# Tuning a nanobody against an ArsR family regulator

The target is an ArsR family transcriptional regulator from Hymenobacter.

Target sequence: MPSSAPVPTPADLTGPLEARIARRGQPPPADEHTFTPQRTLQRLEAELARLLPERNSRGRHTQARMLYAFLTHEARTAPQLAALGGVGRVAGSWAHGGLVRAGLLHYQQQGRWRQYRLTRFGEDWLLAVARNETPPAAP

Starting nanobody, numbered sequentially along the chain: QVQLVESGGGLVRTGGSLRLSCAASGSTSGISSTKWYRQAPGLQREWIATIFRYNLTFYASSVEGRFTGSRENEETVYLYLNNLEPEDTAVYYCEVFDFLTLESYWGQGTQVTVSS

This is the structural model for those sequences.
Amino acid sequence: MPSSAPVPTPADLTGPLEARIARRGQPPPADEHTFTPQRTLQRLEAELARLLPERNSRGRHTQARMLYAFLTHEARTAPQLAALGGVGRVAGSWAHGGLVRAGLLHYQQQGRWRQYRLTRFGEDWLLAVARNETPPAAP
Amino acid sequence: QVQLVESGGGLVRTGGSLRLSCAASGSTSGISSTKWYRQAPGLQREWIATIFRYNLTFYASSVEGRFTGSRENEETVYLYLNNLEPEDTAVYYCEVFDFLTLESYWGQGTQVTVSS
């Protein structure tokens, strides 16, 4: 059997960033500083402040680090998110729980672990921030 | 720790094409992005592309329209170099940022030489 991922269903095609990137076309030319991890994380934090105004700056930093991972990975478990956020289990649960409540992430039980993934809104939101564009407002 | 190996460089004539690859190994679970840089003799290292999953890529203006990045999987990315010119002669490096170690990791580079 091939080791590649299964062919996405029509719902997966409307969800994965790949289809949305293809429809948006080429982004404008950029310089190195705009798309460094540090600047991308800064933009994520700034946009999270608008989406989750009650969260303090440390919490937003953790959430930004968690979200940034989804530019490379399709799904993460709660321990993986906590590690990526640089926090322990309890703080991690508060952080990714806030992302779920904001509609950026959802999860499905897969064996004994919840697998967290971007929602459709989360994909559009994250893609816009990563491209240095204005993200959509919360639905 | 992450180890990166670039490959695919070589000698090509003006107008030619090459495919570079960047293969990561080791503890890759924290890798967040892969970037390509190049360094021509006597010049500063120049960022040329950032590649995420789903082929979300960003390019420096110097290479936009000629170079295309793509991700094959979580460990391997490619950079397609098209319509090469002598000014593209450089050592090409890939770099990843790992959020678990809070460090960047670099490969040893692959030489691209474009002749007239």

All structures and binding effects described here are computed predictions that would need experiments to confirm them.

1. The first mutant is N55V, in the nanobody's CDR2 loop, where the asparagine only grazes target residues E18 and I21. It ranks lower than the starting design, which remains the running best. No reliable binding pose emerges with valine. Such faint contacts hardly explain the drop, but a hydrophobic, beta-branched side chain may suit this part of the loop poorly.

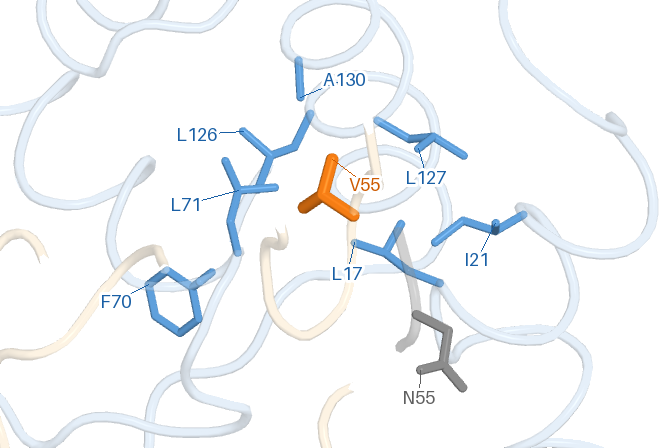
N55V laid onto the earlier pose near target L17, I21 and L127, with the old side chain in gray, the new one in orange and target residues in blue. The close-ups each come from a single predicted structure, whose polar contacts are dashed; the text counts only contacts that most of the models share.

2. L102R replaces a CDR3 leucine that brushes the target's R65. The mutant ranks lower than the running best and is set aside. It cannot be placed on the target with confidence, possibly because the replacement brings one positive charge up against another.

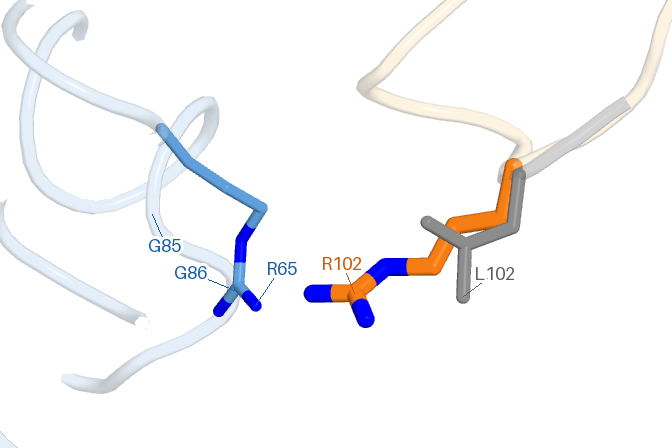
L102R beside target R65, G85 and G86.

3. In CDR2, R53I changes an arginine that lies against target L71, T72, H73 and E74. The arginine also hydrogen-bonds to the backbone of target F70 and H73, while its own backbone bonds to that of L71. Isoleucine ranks lower, so R53 stays. The mutant's pose is uncertain, plausibly because a short hydrocarbon side chain has neither arginine's reach nor its hydrogen-bond donors.

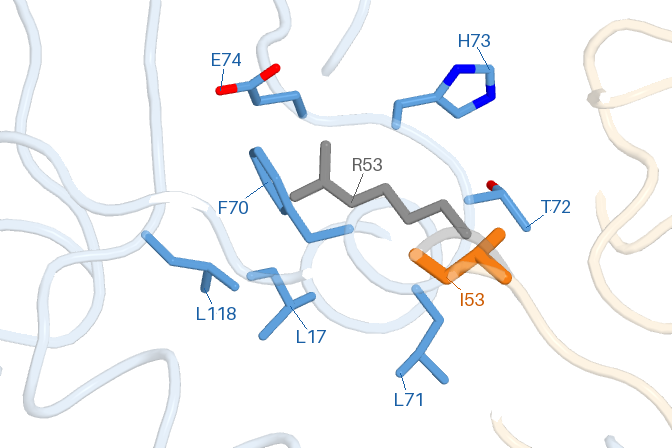
R53I alongside the target stretch from F70 to E74.

4. S33R/L102F alters two lightly engaged positions: S33 in CDR1 skims target Y68 and T72, and L102 skims target R65. Together the replacements rank lower, and neither is kept. There is no dependable pose to inspect. Arginine may be too bulky at position 33, though this pair alone cannot assign the blame.

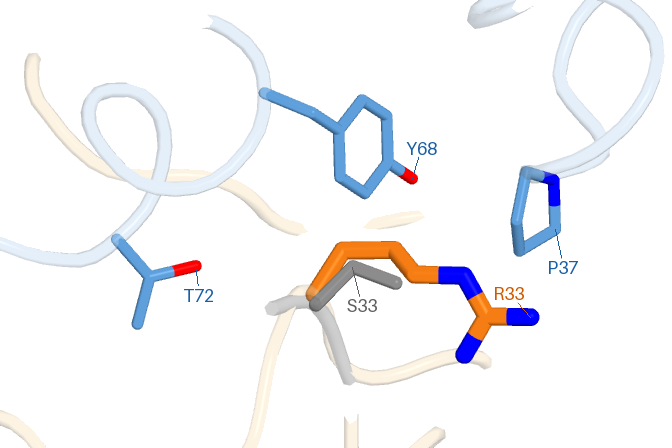
S33R laid onto the earlier pose, with target P37, Y68 and T72.

5. L102F now comes alone, again replacing the leucine at the edge of target R65. It ranks about level with the running best and is not adopted. The phenylalanine rests against R65, as does the nanobody's F99. Elsewhere, nanobody S29 gains a backbone hydrogen bond to target H73, and nanobody E74 forms a salt bridge with target R76. These extra contacts bring no clear advantage, but the tolerance for phenylalanine points to S33R as the likely problem in the previous mutant.

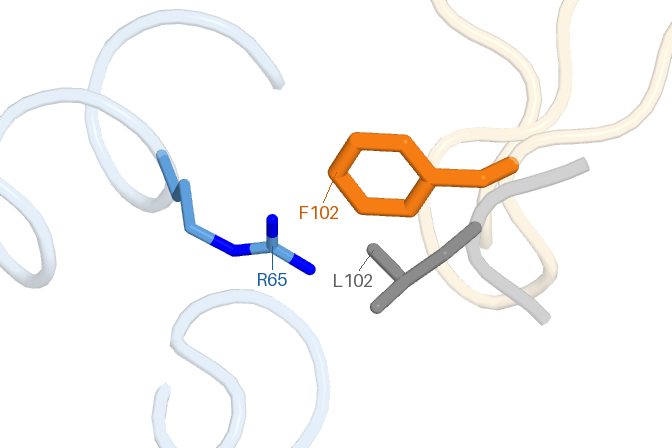
L102F next to target R65.

6. F58W/F99Y enlarges two aromatic residues. F58 in CDR2 sits against target P27, F35 and R131, while F99 in CDR3 meets target L41 and Y68 and makes a backbone hydrogen bond to R65. The pair ranks lower, leaving the starting design in place. No trustworthy pose is found. Either the wider ring or the added hydroxyl could disturb a close fit, and their effects cannot be separated here.

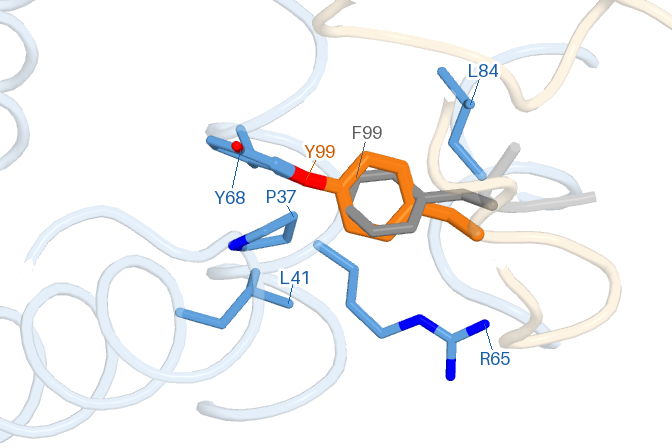
F99Y among target P37, L41, R65, Y68 and L84.

7. F99L swaps that same CDR3 ring, the neighbor of target L41 and Y68, for a smaller aliphatic side chain. This mutant ranks higher and becomes the running best. Leucine keeps the Y68 contact and the backbone bond to R65, and trades L41 for target A69 and L84. Nanobody I31 gains a backbone hydrogen bond to target H73, and nanobody E74 gains a hydrogen bond to H73 and a salt bridge with target R76. A compact hydrophobic residue probably fits this patch better and lets neighboring parts of the nanobody settle in.

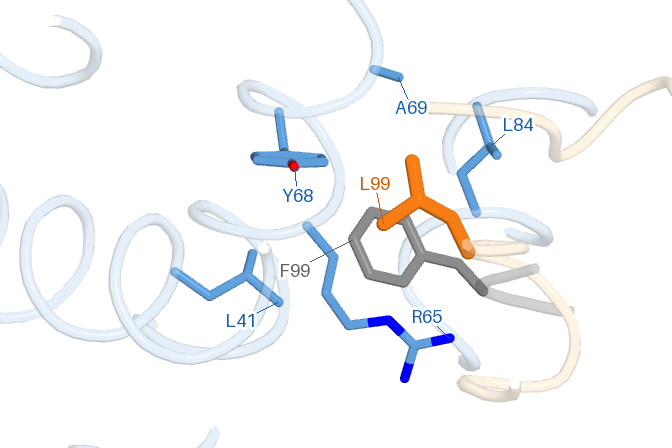
F99L with target L41, R65, Y68, A69 and L84.

8. S29F puts a large ring in CDR1, where serine makes only glancing contact with target H73, R76 and L84. The result ranks higher, so S29F joins F99L in the running best. The pose shifts, and the phenylalanine lies against Q80 and L84 on a target helix. The likely benefit is that it covers nonpolar surface that serine is too small to bury.

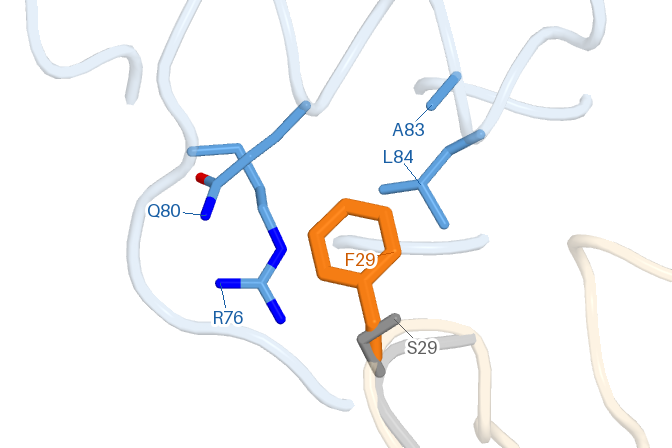
S29F near target R76, Q80, A83 and L84.

9. S32R/F58Y changes a CDR1 serine that sits against target Y68, along with the CDR2 phenylalanine that meets target P27, F35 and R131. This combination ranks far lower and is dropped. It yields no convincing pose. Arginine could crowd the surface around Y68, and the tyrosine hydroxyl could be awkward to accommodate, so either or both may be responsible.

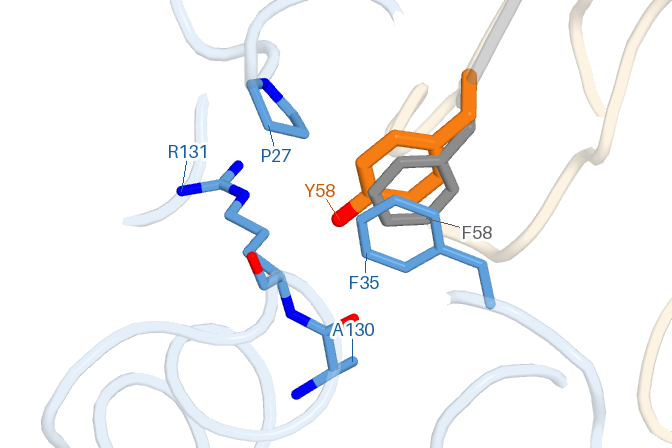
F58Y laid onto the earlier pose, with target P27, F35, A130 and R131.

10. N55D revisits the CDR2 asparagine, which in the running best makes a backbone hydrogen bond to target Q26. The ranking is essentially unchanged, and N55 stays. Aspartate finds no lasting partner on the target. The pose moves, separating nanobody F58 from target P27 and nanobody R71 from target T72. Since aspartate is tolerated and valine was not, a small polar shape may matter more here than any particular contact.

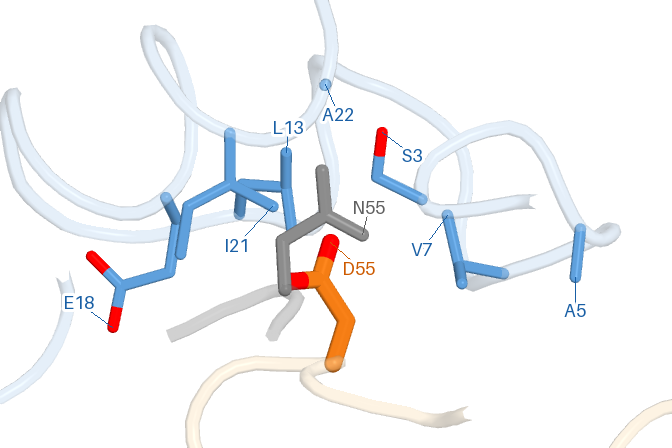
N55D with target V7, L13, E18, I21 and A22.

11. L100G removes the side chain of a CDR3 leucine that rests on target A83 and L84. The mutant ranks far lower than the running best, which keeps its leucine. No pose can be assigned with confidence. Glycine probably costs twice over, by uncovering a hydrophobic patch and by making the loop more flexible.

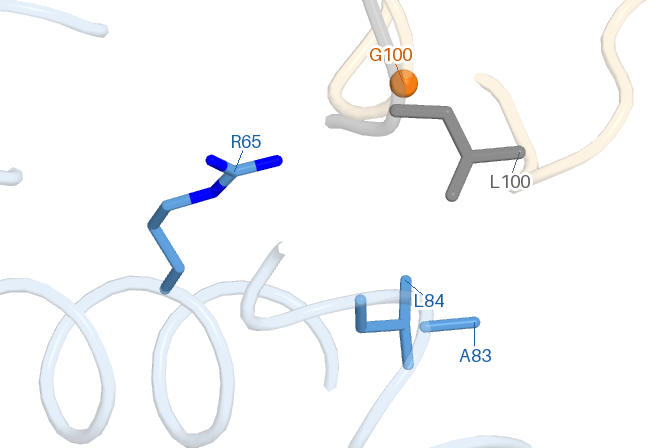
L100G beside target R65, A83 and L84.

12. Y54V shrinks a CDR2 tyrosine that only just reaches target E123. It ranks about the same and is not carried forward. In a shifted pose, valine grazes target E18, and nanobody R53 loses its backbone bond to target L71. Neither tyrosine nor valine engages the target much, which may be why the exchange matters so little.

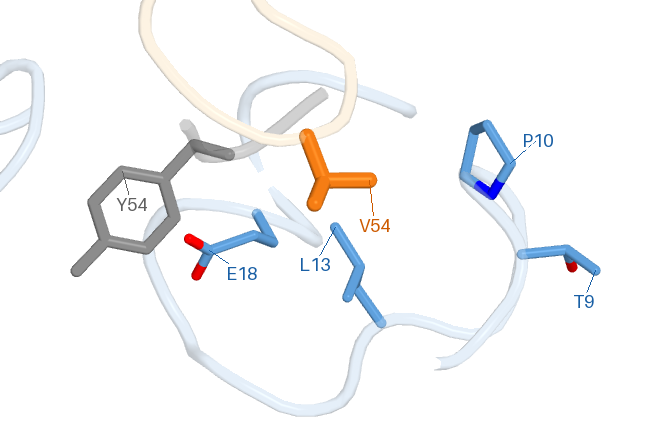
Y54V with the old nanobody laid onto the new pose, near target T9, P10, L13 and E18.

13. S32G trims away the CDR1 serine side chain that leans on target Y68. Glycine ranks higher and enters the running best alongside S29F and F99L. The pose adjusts, and G32 makes a backbone hydrogen bond to target T72, a bond that serine also made in the starting design. Nanobody S33 gives up a hydrogen bond to Y68. Glycine's small size and flexibility may let the backbone sit more comfortably against the target, which would also fit the poor showing of the mutant containing S32R.

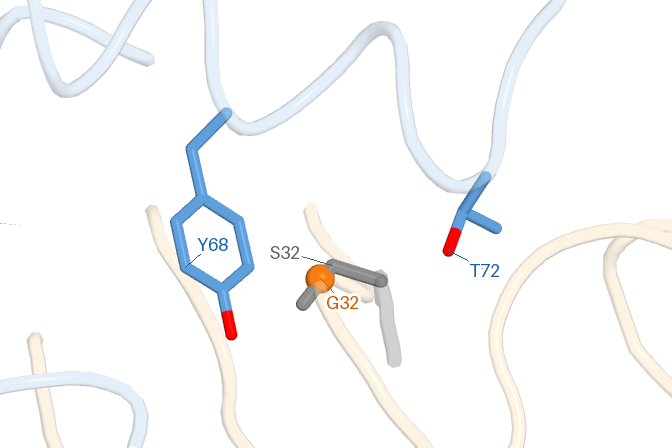
S32G next to target Y68 and T72.

14. F58Y is tried by itself, adding a hydroxyl to the ring that now contacts target P27 and F35. It ranks lower, and phenylalanine remains. Tyrosine keeps both contacts, reaches target R131 and hydrogen-bonds to the backbone of target A130, while nanobody Y54 gains contact with target E18. These additions do not explain the decline, although the new bond may fail to repay the cost of stripping water from the hydroxyl. The steeper fall of S32R/F58Y, on an earlier design, suggests that its arginine added a penalty of its own.

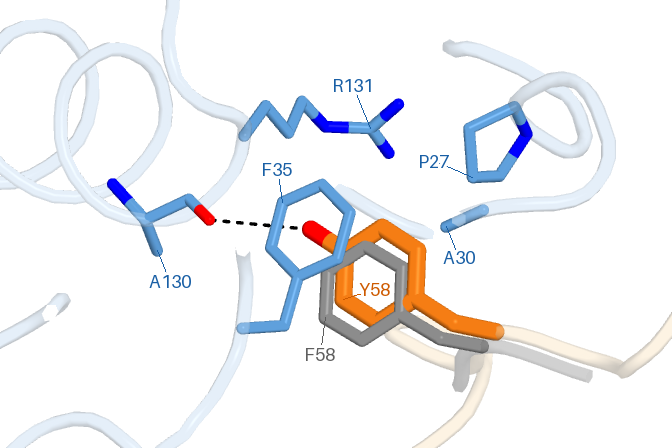
F58Y among target P27, A30, F35, A130 and R131.

15. Y54R/L102M replaces the CDR2 tyrosine, now resting on target L13, and the CDR3 leucine, now resting on target R65. The double mutant ranks higher, and both replacements are kept. R54 only brushes target L13 and E18, while M102 maintains the contact with R65. Arginine may benefit from E18's negative charge, and flexible methionine may lie well along R65. The contacts offer no clear explanation, however, and neither replacement can be credited alone.

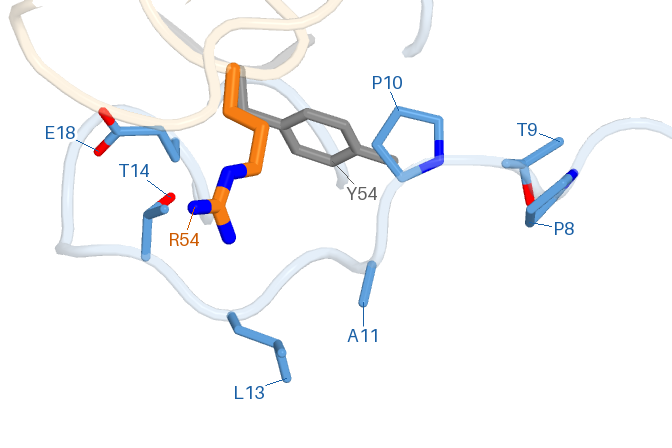
Y54R near target P10, L13, T14 and E18.

The best design overall carries S29F/S32G/Y54R/F99L/L102M. It ranks far higher than the starting nanobody, and its interface is predicted with confidence.

Final sequence: QVQLVESGGGLVRTGGSLRLSCAASGSTFGIGSTKWYRQAPGLQREWIATIFRRNLTFYASSVEGRFTGSRENEETVYLYLNNLEPEDTAVYYCEVFDLLTMESYWGQGTQVTVSS

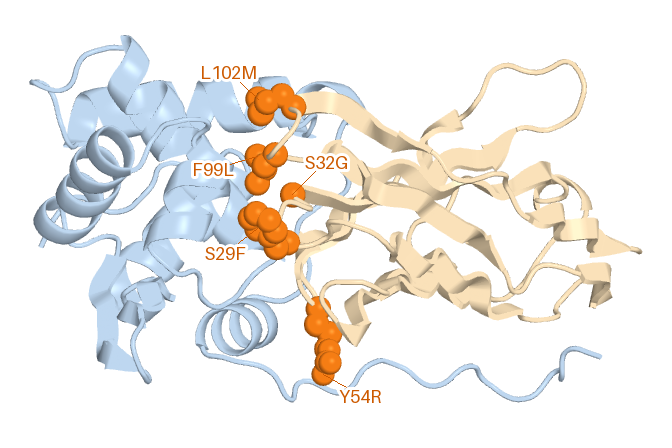
The whole final complex, with the target in pale blue, the nanobody in pale orange and the side chains that differ from the start as orange spheres.

Against this target, the predictions favor hydrophobic cover for the helical surface around its A83 and L84. The nanobody supplies this with phenylalanine at 29 and leucines at 99 and 100, with L99 also reaching target Y68 and A69. The target stretch from F70 to R76 calls for polar partners. Nanobody R53 bonds to its backbone and also forms a salt bridge with target E18, nanobody E74 pairs with target R76, and the CDR1 backbone adds hydrogen bonds, with glycine preferred at 32. Phenylalanine is favored at nanobody position 58, against target P27, A30, F35 and R131.

Nanobody positions 54 and 102 are more forgiving, with arginine and methionine favored as a pair, and position 55 accepts asparagine or aspartate. The predictions argue against stripping away the side chain of L100, or placing isoleucine at 53, valine at 55, tyrosine at 58 or arginine at 102, beside target R65. Arginine at nanobody positions 32 and 33 is probably best avoided too, although that evidence comes from double mutants.